Mutational analysis of a minibinder against an RNA pyrophosphohydrolase

The surface that the binder covers on its target, an RNA pyrophosphohydrolase from Alphaproteobacteria, consists of a helical stretch rich in hydrophobic residues and arginines, together with neighbouring strands and loops. All structures and outcomes described here are computed, and no affinity has been measured.

The target sequence is: MLHLIPRPLHRMALRWAHALRHRWRRFVRVRLAGVSVIVTDLEGRLLLVRHSYGPGGWALPGGGMGRGEDALDAARREVLEEVGCLLESVRTLESIEEVISGSPHTAWLVTGVTQDHPRPDKREVIEARFFPMHSLPEPLTPLTRKRVDVWRRFLG

The starting design, a minibinder of 87 residues, is: SDDEDEEEFFELMEMLMMMDPKYAANAPSLKKATKKFMDNIKNGKFKSPKEAEAYLKKNYPLLYAFFKKYGVDMDNFYSFVKRLSKQ

Co-folded model of the target and the binder:
């Protein structure tokens, strides 16, 4: 069977299946995974949070992306919702193609600066603090450690 | 919206299951199991994504296998479902 010359319908079905898998990967790696936000203050300290639903580990703020929402808008919304901070100079560190092709643990990395003091929402985010990059708290979640290492390399 | 995101997730998941012979025959029951698992997350049954993952692996092993095969990260899924419950 597989050695026969593909009929046009068979080729269309294969292309459709590929498109579906790509749309699925985009959903689970971009929209479902959302953004992780490197939030710094004017001194270059890093914002980390603790969530009520996790056993431990400091994490980057972030969350999912809505339909039609880009990564920068999602980053601004998530940080405002979680800790009450407005972001300036917001930009991405990775392209969407890098995220889609990466590991299942990859998410968009967005960076931004705030002058606001964090106010945890106290429902899902129970603690939020700025830390010097040389004195980050332990433990970091494994994904947060990876993403912070990306930021360190960016800083040079 | 969050409701539209949940609908899109199930639409894509169901189409993907129907295309995969390993999962196609069980697609209705897997959809039902996914809805129940999501409800458990929304209702606070689990204290962490790790606890939810262990529960999924033990109680819904075929669904767990589907999530692993198709790249659904449990931390991300847990967070997604918690966002749905904010509404």
């Amino acid at each position: 069977m597989l050695h026969l010359i593909p009929r046009p319908l068979h080729r269309m079905a294969l292309r459709w299946a590929h498109a579906l898998r790509h749309r699925w990967r985009r959903f689970v790696r971009v929209r479902l995974a959302g953004v992780s936000v490197i939030v710094t203050d004017l001194e270059g300290r890093l914002l980390l949070v603790r969530h009520s639903y996790g056993p431990g580990g400091w994490a980057l703020p972030g969350g999912g992306m809505g339909r039609g929402e880009d990564a920068l808008d999602a980053a601004r919304r998530e940080v405002l919702e979680e800790v009450g901070c407005l972001l300036e100079s917001v930009r991405t560190l990775e392209s969407i193609e890098e995220v889609i092709s990466g590991s299942p643990h990859t998410a968009w990395l967005v960076t931004g600066v705030t002058q606001d003091h964090p106010r945890p929402d106290k429902r899902e985010v129970i603690e939020a603090r700025f830390f010097p990059m040389h004195s980050l708290p332990e433990p970091l979640t494994p994904l947060t450690r990876k993403r912070v290492d990306v930021w360190r390399r960016f800083l040079g | 919206s969050d409701d539209e995101d949940e609908e899109e997730f199930f639409e894509l998941m169901e189409m993907l299951m129907m295309m995969d012979p390993k999962y196609a025959a069980n697609a209705p029951s897997l959809k039902k199991a996914t809805k129940k698992f999501m409800d458990n997350i929304k209702n606070g049954k689990f204290k962490s994504p790790k606890e939810a993952e262990a529960y999924l692996k033990k109680n819904y092993p075929l669904l767990y296998a589907f999530f692993k095969k198709y790249g659904v990260d449990m931390d991300n899924f847990y967070s997604f479902v918690k966002r749905l419950s904010k509404q």

In the starting model, F9, L12, M13, M15, L16 and M19 of the binder's first helix lie along the target face formed by W16, A17, L20, W24 and F27. Binder D5 and E8 form salt bridges with target arginines, while binder F66, Y70 and V72 gather around target W24. The binder's fifth helix reaches target F27, L32, A33 and Y53. Each variant is made from the best design so far and compared with it.

(1) M19→R in the binder is expected to lower affinity for the target sharply. M19, in the first helix, rests against target W16, A17 and L20, whereas the arginine variant cannot be placed reliably on the target. Methionine is flexible and nonpolar, which suits this patch. Arginine probably fares badly because it brings a charge to a hydrophobic contact on an already basic helix. M19 is retained.

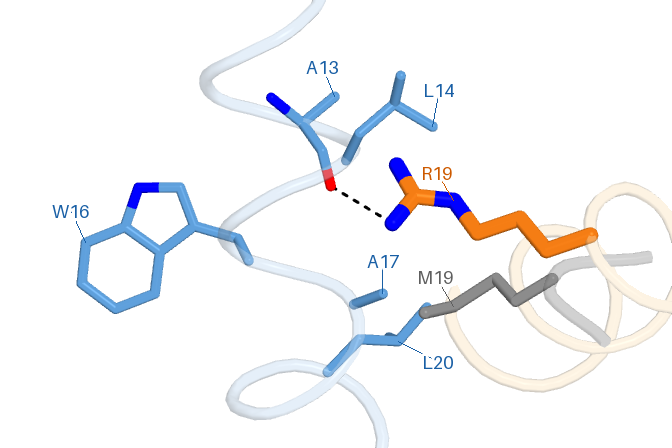
M19→R is shown with target A13, L14, W16, A17 and L20, with the old side chain in gray, the new one in orange and target residues in blue, as in all the close-ups. In every panel, a dashed line is a polar contact in that particular model; a bond that most other predictions lack is treated as absent in the text.

(2) Should N76→R be adopted, the target is predicted to be held more tightly. N76, in the fifth helix, touches only target A33. The longer arginine lies against target L32, A33, G34, I100 and H105 and hydrogen-bonds to the backbone of L32 and T106, while binder D73 gains contacts with target I100 and S101. These additions appear to outweigh the nearby positive charge of target R147 and the loss of contacts from binder M15 and M19 to target W16 and from binder F66 to target W24. The mutation is carried forward.

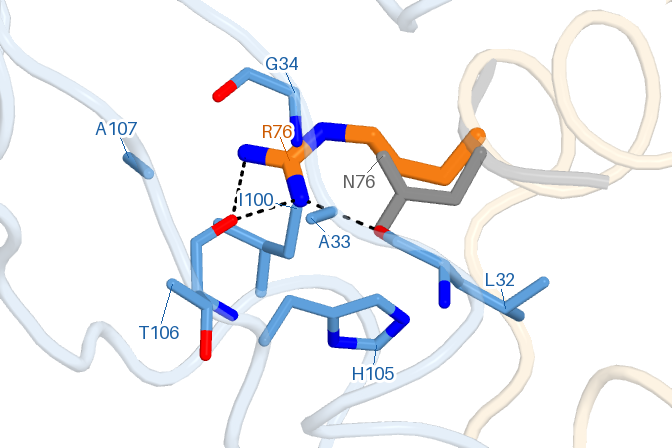
N76→R is shown with target L32, A33, G34, I100, H105 and T106, the old binder being laid onto the new pose.

(3) Variant R83→Q behaves in the prediction as a severely compromised binder. In this design R83, in the loop after the fifth helix, hydrogen-bonds to the backbone of target R31 and lies against G66 and R67. With glutamine, no dependable binding mode emerges. The shorter side chain may be unable to supply contacts on which this particular design relies, and R83 stays for now.

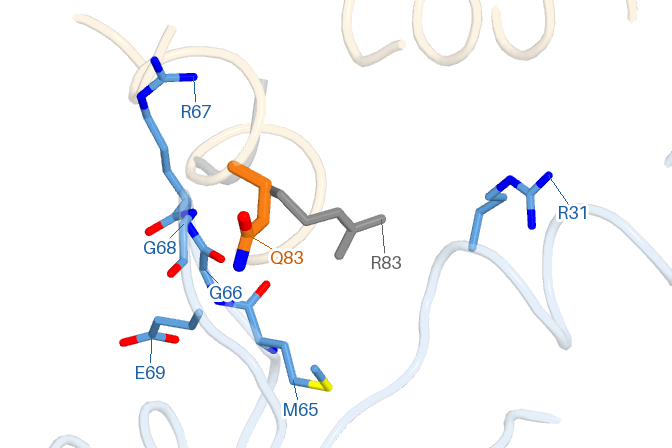
R83→Q is overlaid on the earlier design's pose, beside target R31, M65, G66 and R67.

(4) In the E6→F variant, the modelled bond with the target is far weaker than in the best design so far. E6 lies in the first helix and has no consistent target contact, yet the variant's position on the target becomes uncertain. The contacts do not explain this result. The mutation is set aside.

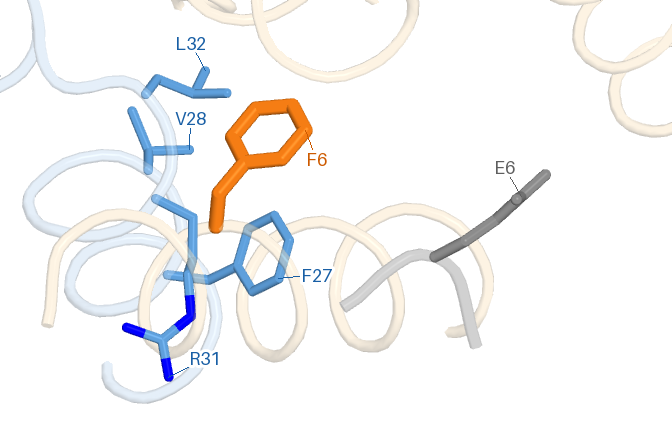
E6→F is superposed on the earlier pose, with target F27, V28, R31 and L32.

(5) The predicted affinity of the R76→Q variant, set against the best design so far, comes out far behind. Binder R76 bonds to the backbone of target L32 and T106 and touches A33, G34, I100 and H105, but the glutamine variant yields no trustworthy complex. Glutamine can donate hydrogen bonds, although it is shorter and uncharged, so polarity alone seems insufficient here. R76 is kept.

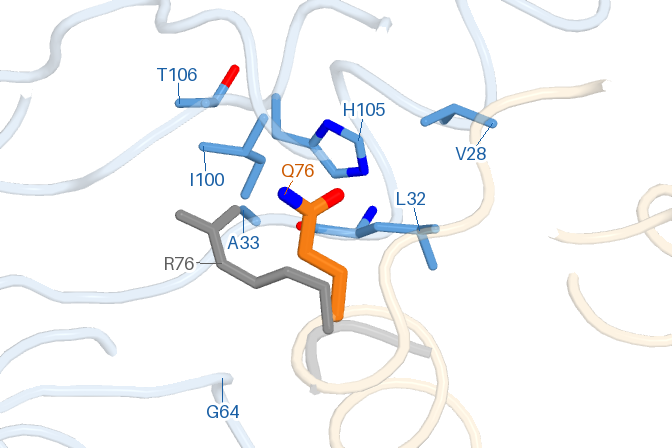
R76→Q is placed on the earlier pose, among target L32, A33, I100, H105 and T106.

(6) The L16→Y variant is predicted to bind much more weakly than the best design so far. Binder L16, in the first helix, fits against target L20 and W24, and with tyrosine the docking is unresolved. A rigid ring tipped with a hydroxyl group may be too large or too polar for the space that leucine occupies. L16 remains.

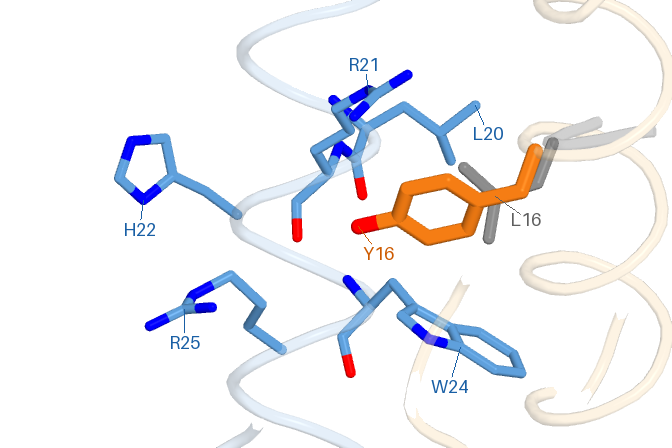
L16→Y is overlaid on the earlier pose, next to target L20, R21 and W24.

(7) D73→I in the binder is expected to reduce affinity greatly. D73, in the loop before the fifth helix, touches target I100, S101 and H105, hydrogen-bonds to S101 and makes a backbone hydrogen bond to H105. The isoleucine variant has no well-defined placement. Although target I100 offers a nonpolar neighbour, isoleucine has no side-chain group to bond with S101, and its branching may also disfavor the loop's conformation. The aspartate is retained.

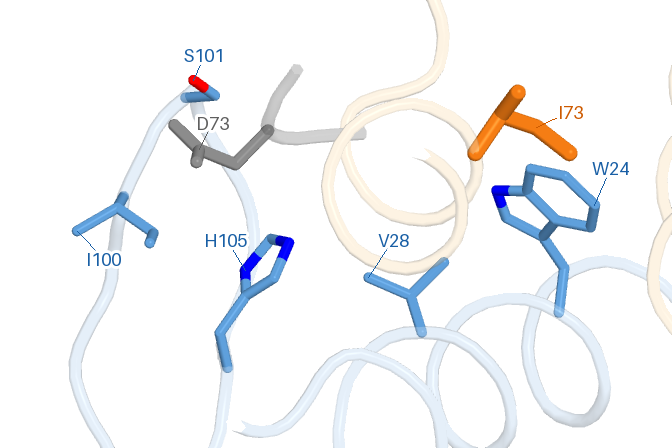
D73→I is superposed on the earlier pose, with target I100, S101 and H105.

(8) Should L16→E + S48→D be adopted, the target is predicted to be held more weakly. Binder E16 keeps a contact with target W24 and forms a salt bridge with R21, but gives up leucine's contact with L20. In a binder loop, S48 only grazes target E124, whereas D48 meets target G54. Elsewhere, binder E8, F66 and Y78 gain contacts with target R31, W24 and Y53, respectively, while binder D73 loses its hold on target H105 and part of its contact with S101. The new salt bridges evidently do not make up for what is lost, though the decline cannot be assigned to either mutation alone. Neither is kept.

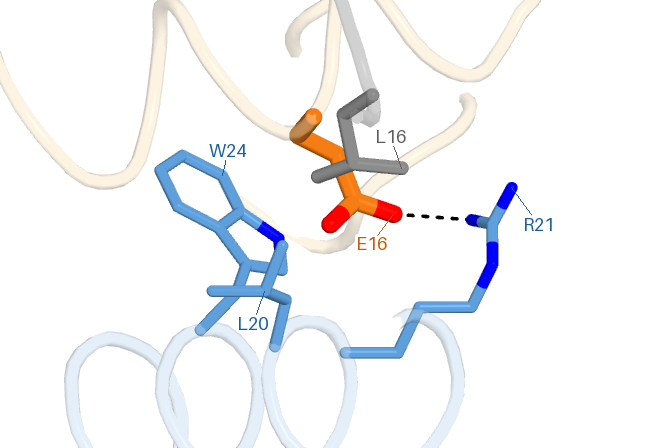
L16→E is shown with target L20, R21 and W24.

(9) Variant F80→D is modelled as a much poorer binder. F80, in the fifth helix, sets its ring against target F27 and L32, and the aspartate variant finds no convincing position. A short, charged side chain probably leaves these hydrophobic residues uncovered and is costly to shield from water. F80 stays.

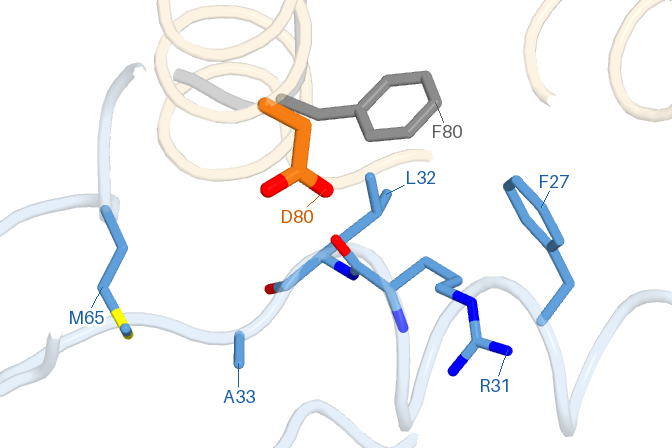
F80→D is placed on the earlier pose, near target F27, R31 and L32.

(10) In the V72→W variant, the computed bond with the target is far weaker than in the best design so far. V72, a binder loop residue, contacts target W24, while the tryptophan variant gives no credible complex. Both side chains are hydrophobic, so the likelier difficulty is size, since other binder residues already surround target W24. Valine is kept.

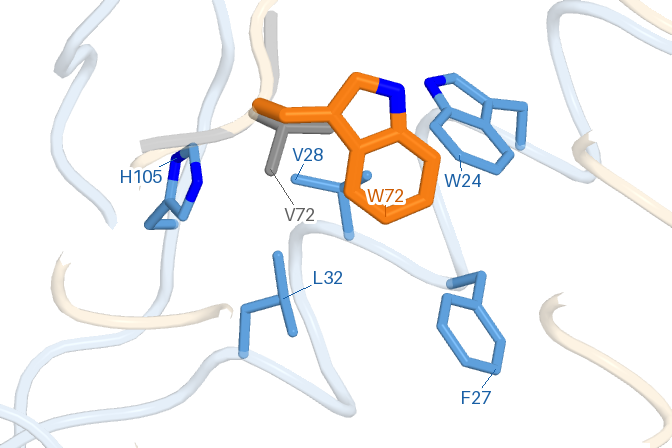
V72→W is overlaid on the earlier pose, with target W24, F27, V28, L32 and H105.

(11) The predicted affinity of the E6→F + F80→W variant comes out ahead of the best design so far. Binder W80 preserves the contacts with target F27 and L32 and extends to R67, which binder D2 now touches as well. F6, like E6, has no consistent target partner in this model. The larger indole may help by covering the hydrophobic patch while also meeting the arginine. Since E6→F alone fares badly, F80→W is the more plausible source of the gain, but it is not tested alone and the two may act together. Both are carried forward.

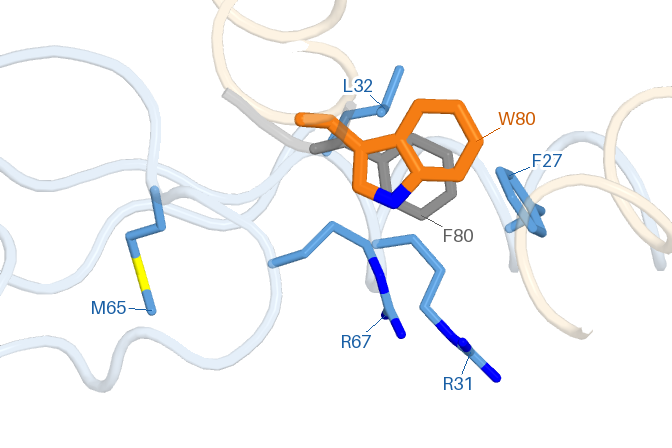
F80→W is shown with target F27, R31, L32, M65 and R67.

(12) The R76→H variant is predicted to bind far more weakly than the best design so far. In the current design, binder R76 adds a salt bridge with target E98 to its backbone hydrogen bonds with L32 and T106. With histidine, the binding mode is in doubt. Its short, largely neutral side chain is unlikely to span these partners, and R76 is retained.

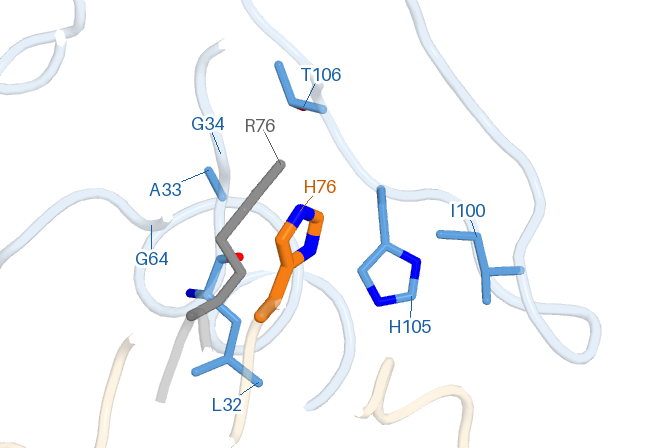
R76→H is shown among target L32, A33, G34, I100, H105 and T106.

(13) R83→Q in the binder, now made alongside F6 and W80, is expected to raise affinity for the target. Here binder R83 contacts only target R67 and no longer has the hydrogen bond to R31 that it made in variant 3. Q83 just brushes R67, while binder V81 gains a backbone hydrogen bond to that residue. With little left to lose, removing a positive charge beside a target arginine may let the binder's backbone settle against it. The same mutation thus has opposite predicted effects in two backgrounds, and this time it is carried forward.

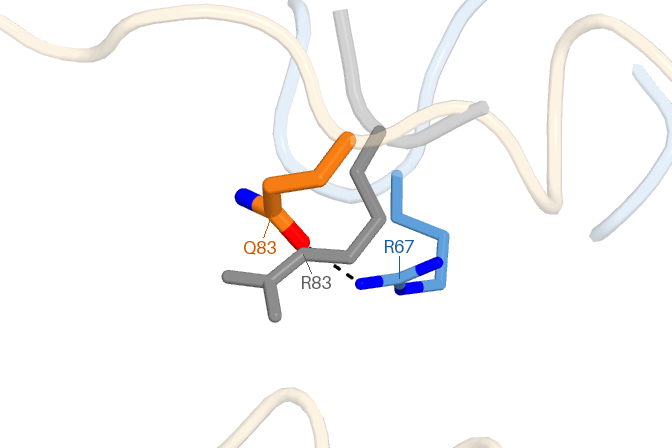
R83→Q is shown beside target R67.

(14) Should R76→L be adopted, the target is predicted to be held much more weakly. The leucine variant cannot be positioned with any assurance. Leucine might mimic some of binder R76's nonpolar contact with target L32 and I100, but it offers neither the hydrogen bonds to the target backbone nor the salt bridge with E98. R76 stays.

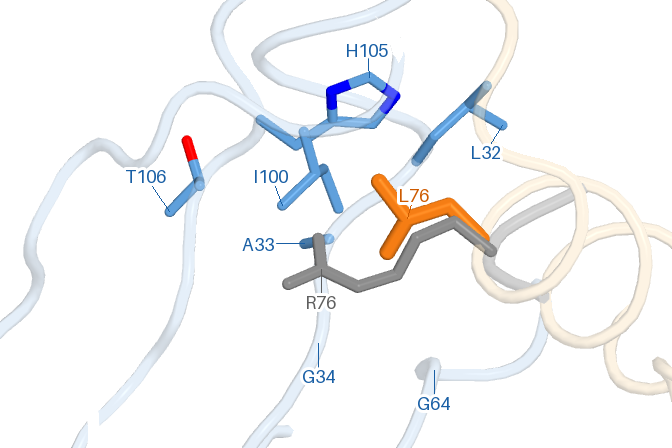
R76→L is superposed on the earlier pose, with target L32, A33, G34, I100, H105 and T106.

(15) Variant R76→M likewise behaves in the model as a heavily compromised binder, with no reliable placement. Methionine approaches arginine in length and flexibility but lacks the charged group that engages target E98 and the backbone of L32 and T106. Taken with the asparagine, glutamine, histidine and leucine results, this suggests that the position needs both reach and a charged hydrogen-bond donor. Arginine is again retained.

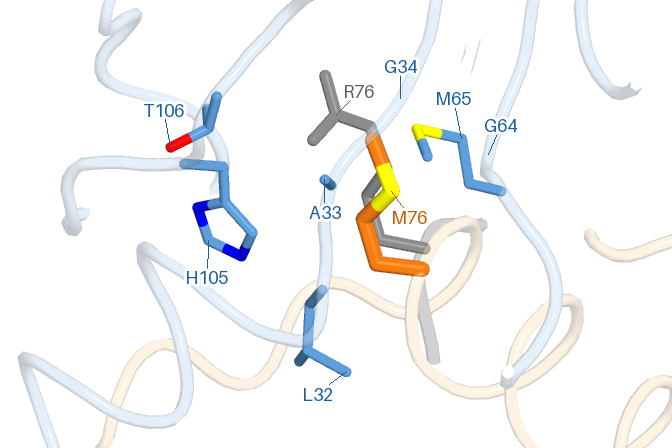
R76→M is placed on the earlier pose, among target L32, A33, G34, H105 and T106.

(16) In the K68→R + W80→F variant, the predicted bond with the target is far weaker than in the best design so far. Binder K68, in the fourth helix, makes only glancing contact with target S101, whereas binder W80 lies against target F27, L32 and R67 and forms a backbone hydrogen bond to R67. The variant has no settled binding mode. Loss of the indole is a plausible cause, but phenylalanine serves in earlier designs and the effect of K68→R is not isolated. Neither mutation is adopted.

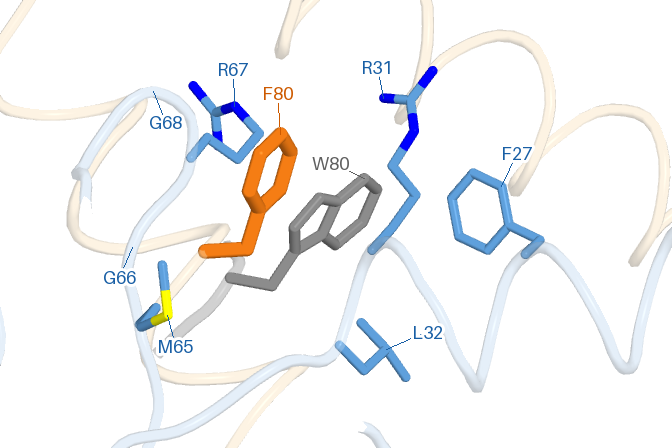
W80→F is overlaid on the earlier pose, with target F27, R31, L32 and R67.

The best design overall is variant 13, which carries E6→F + N76→R + F80→W + R83→Q. It is predicted to bind far better than the starting design, and its interface is modelled with confidence. In this final model, binder F6 also touches target R67, and binder D2 forms a salt bridge with it.

The final sequence is: SDDEDFEEFFELMEMLMMMDPKYAANAPSLKKATKKFMDNIKNGKFKSPKEAEAYLKKNYPLLYAFFKKYGVDMDRFYSWVKQLSKQ

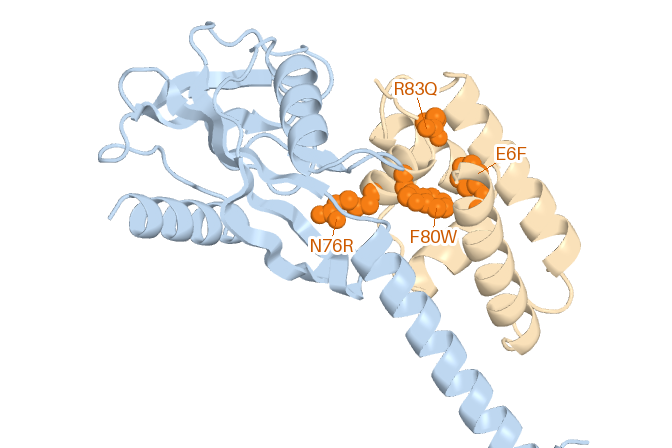
The whole final complex is shown with the target in pale blue, the binder in pale orange and the side chains that differ from the start as orange spheres.

For this target, the predictions favor a hydrophobic binder face over L20, W24 and F27, with leucine at binder position 16, methionine at 19 and a compact valine at 72. Acidic residues at binder positions 2, 5 and 8 complement target R67 and R31. Against the target's strands and adjoining loops, the models favor arginine at binder position 76, reaching E98 and the backbone of L32 and T106, and aspartate at 73, bonding to S101. Position 80 suits an aromatic side chain over target F27 and L32, with tryptophan preferred in combination with F6. Neutral glutamine at 83 is favored only in the design that carries that pair. The predictions argue against charges on the hydrophobic contacts, bulky rings at binder positions 16 and 72, isoleucine at 73, and every tested replacement for arginine at 76.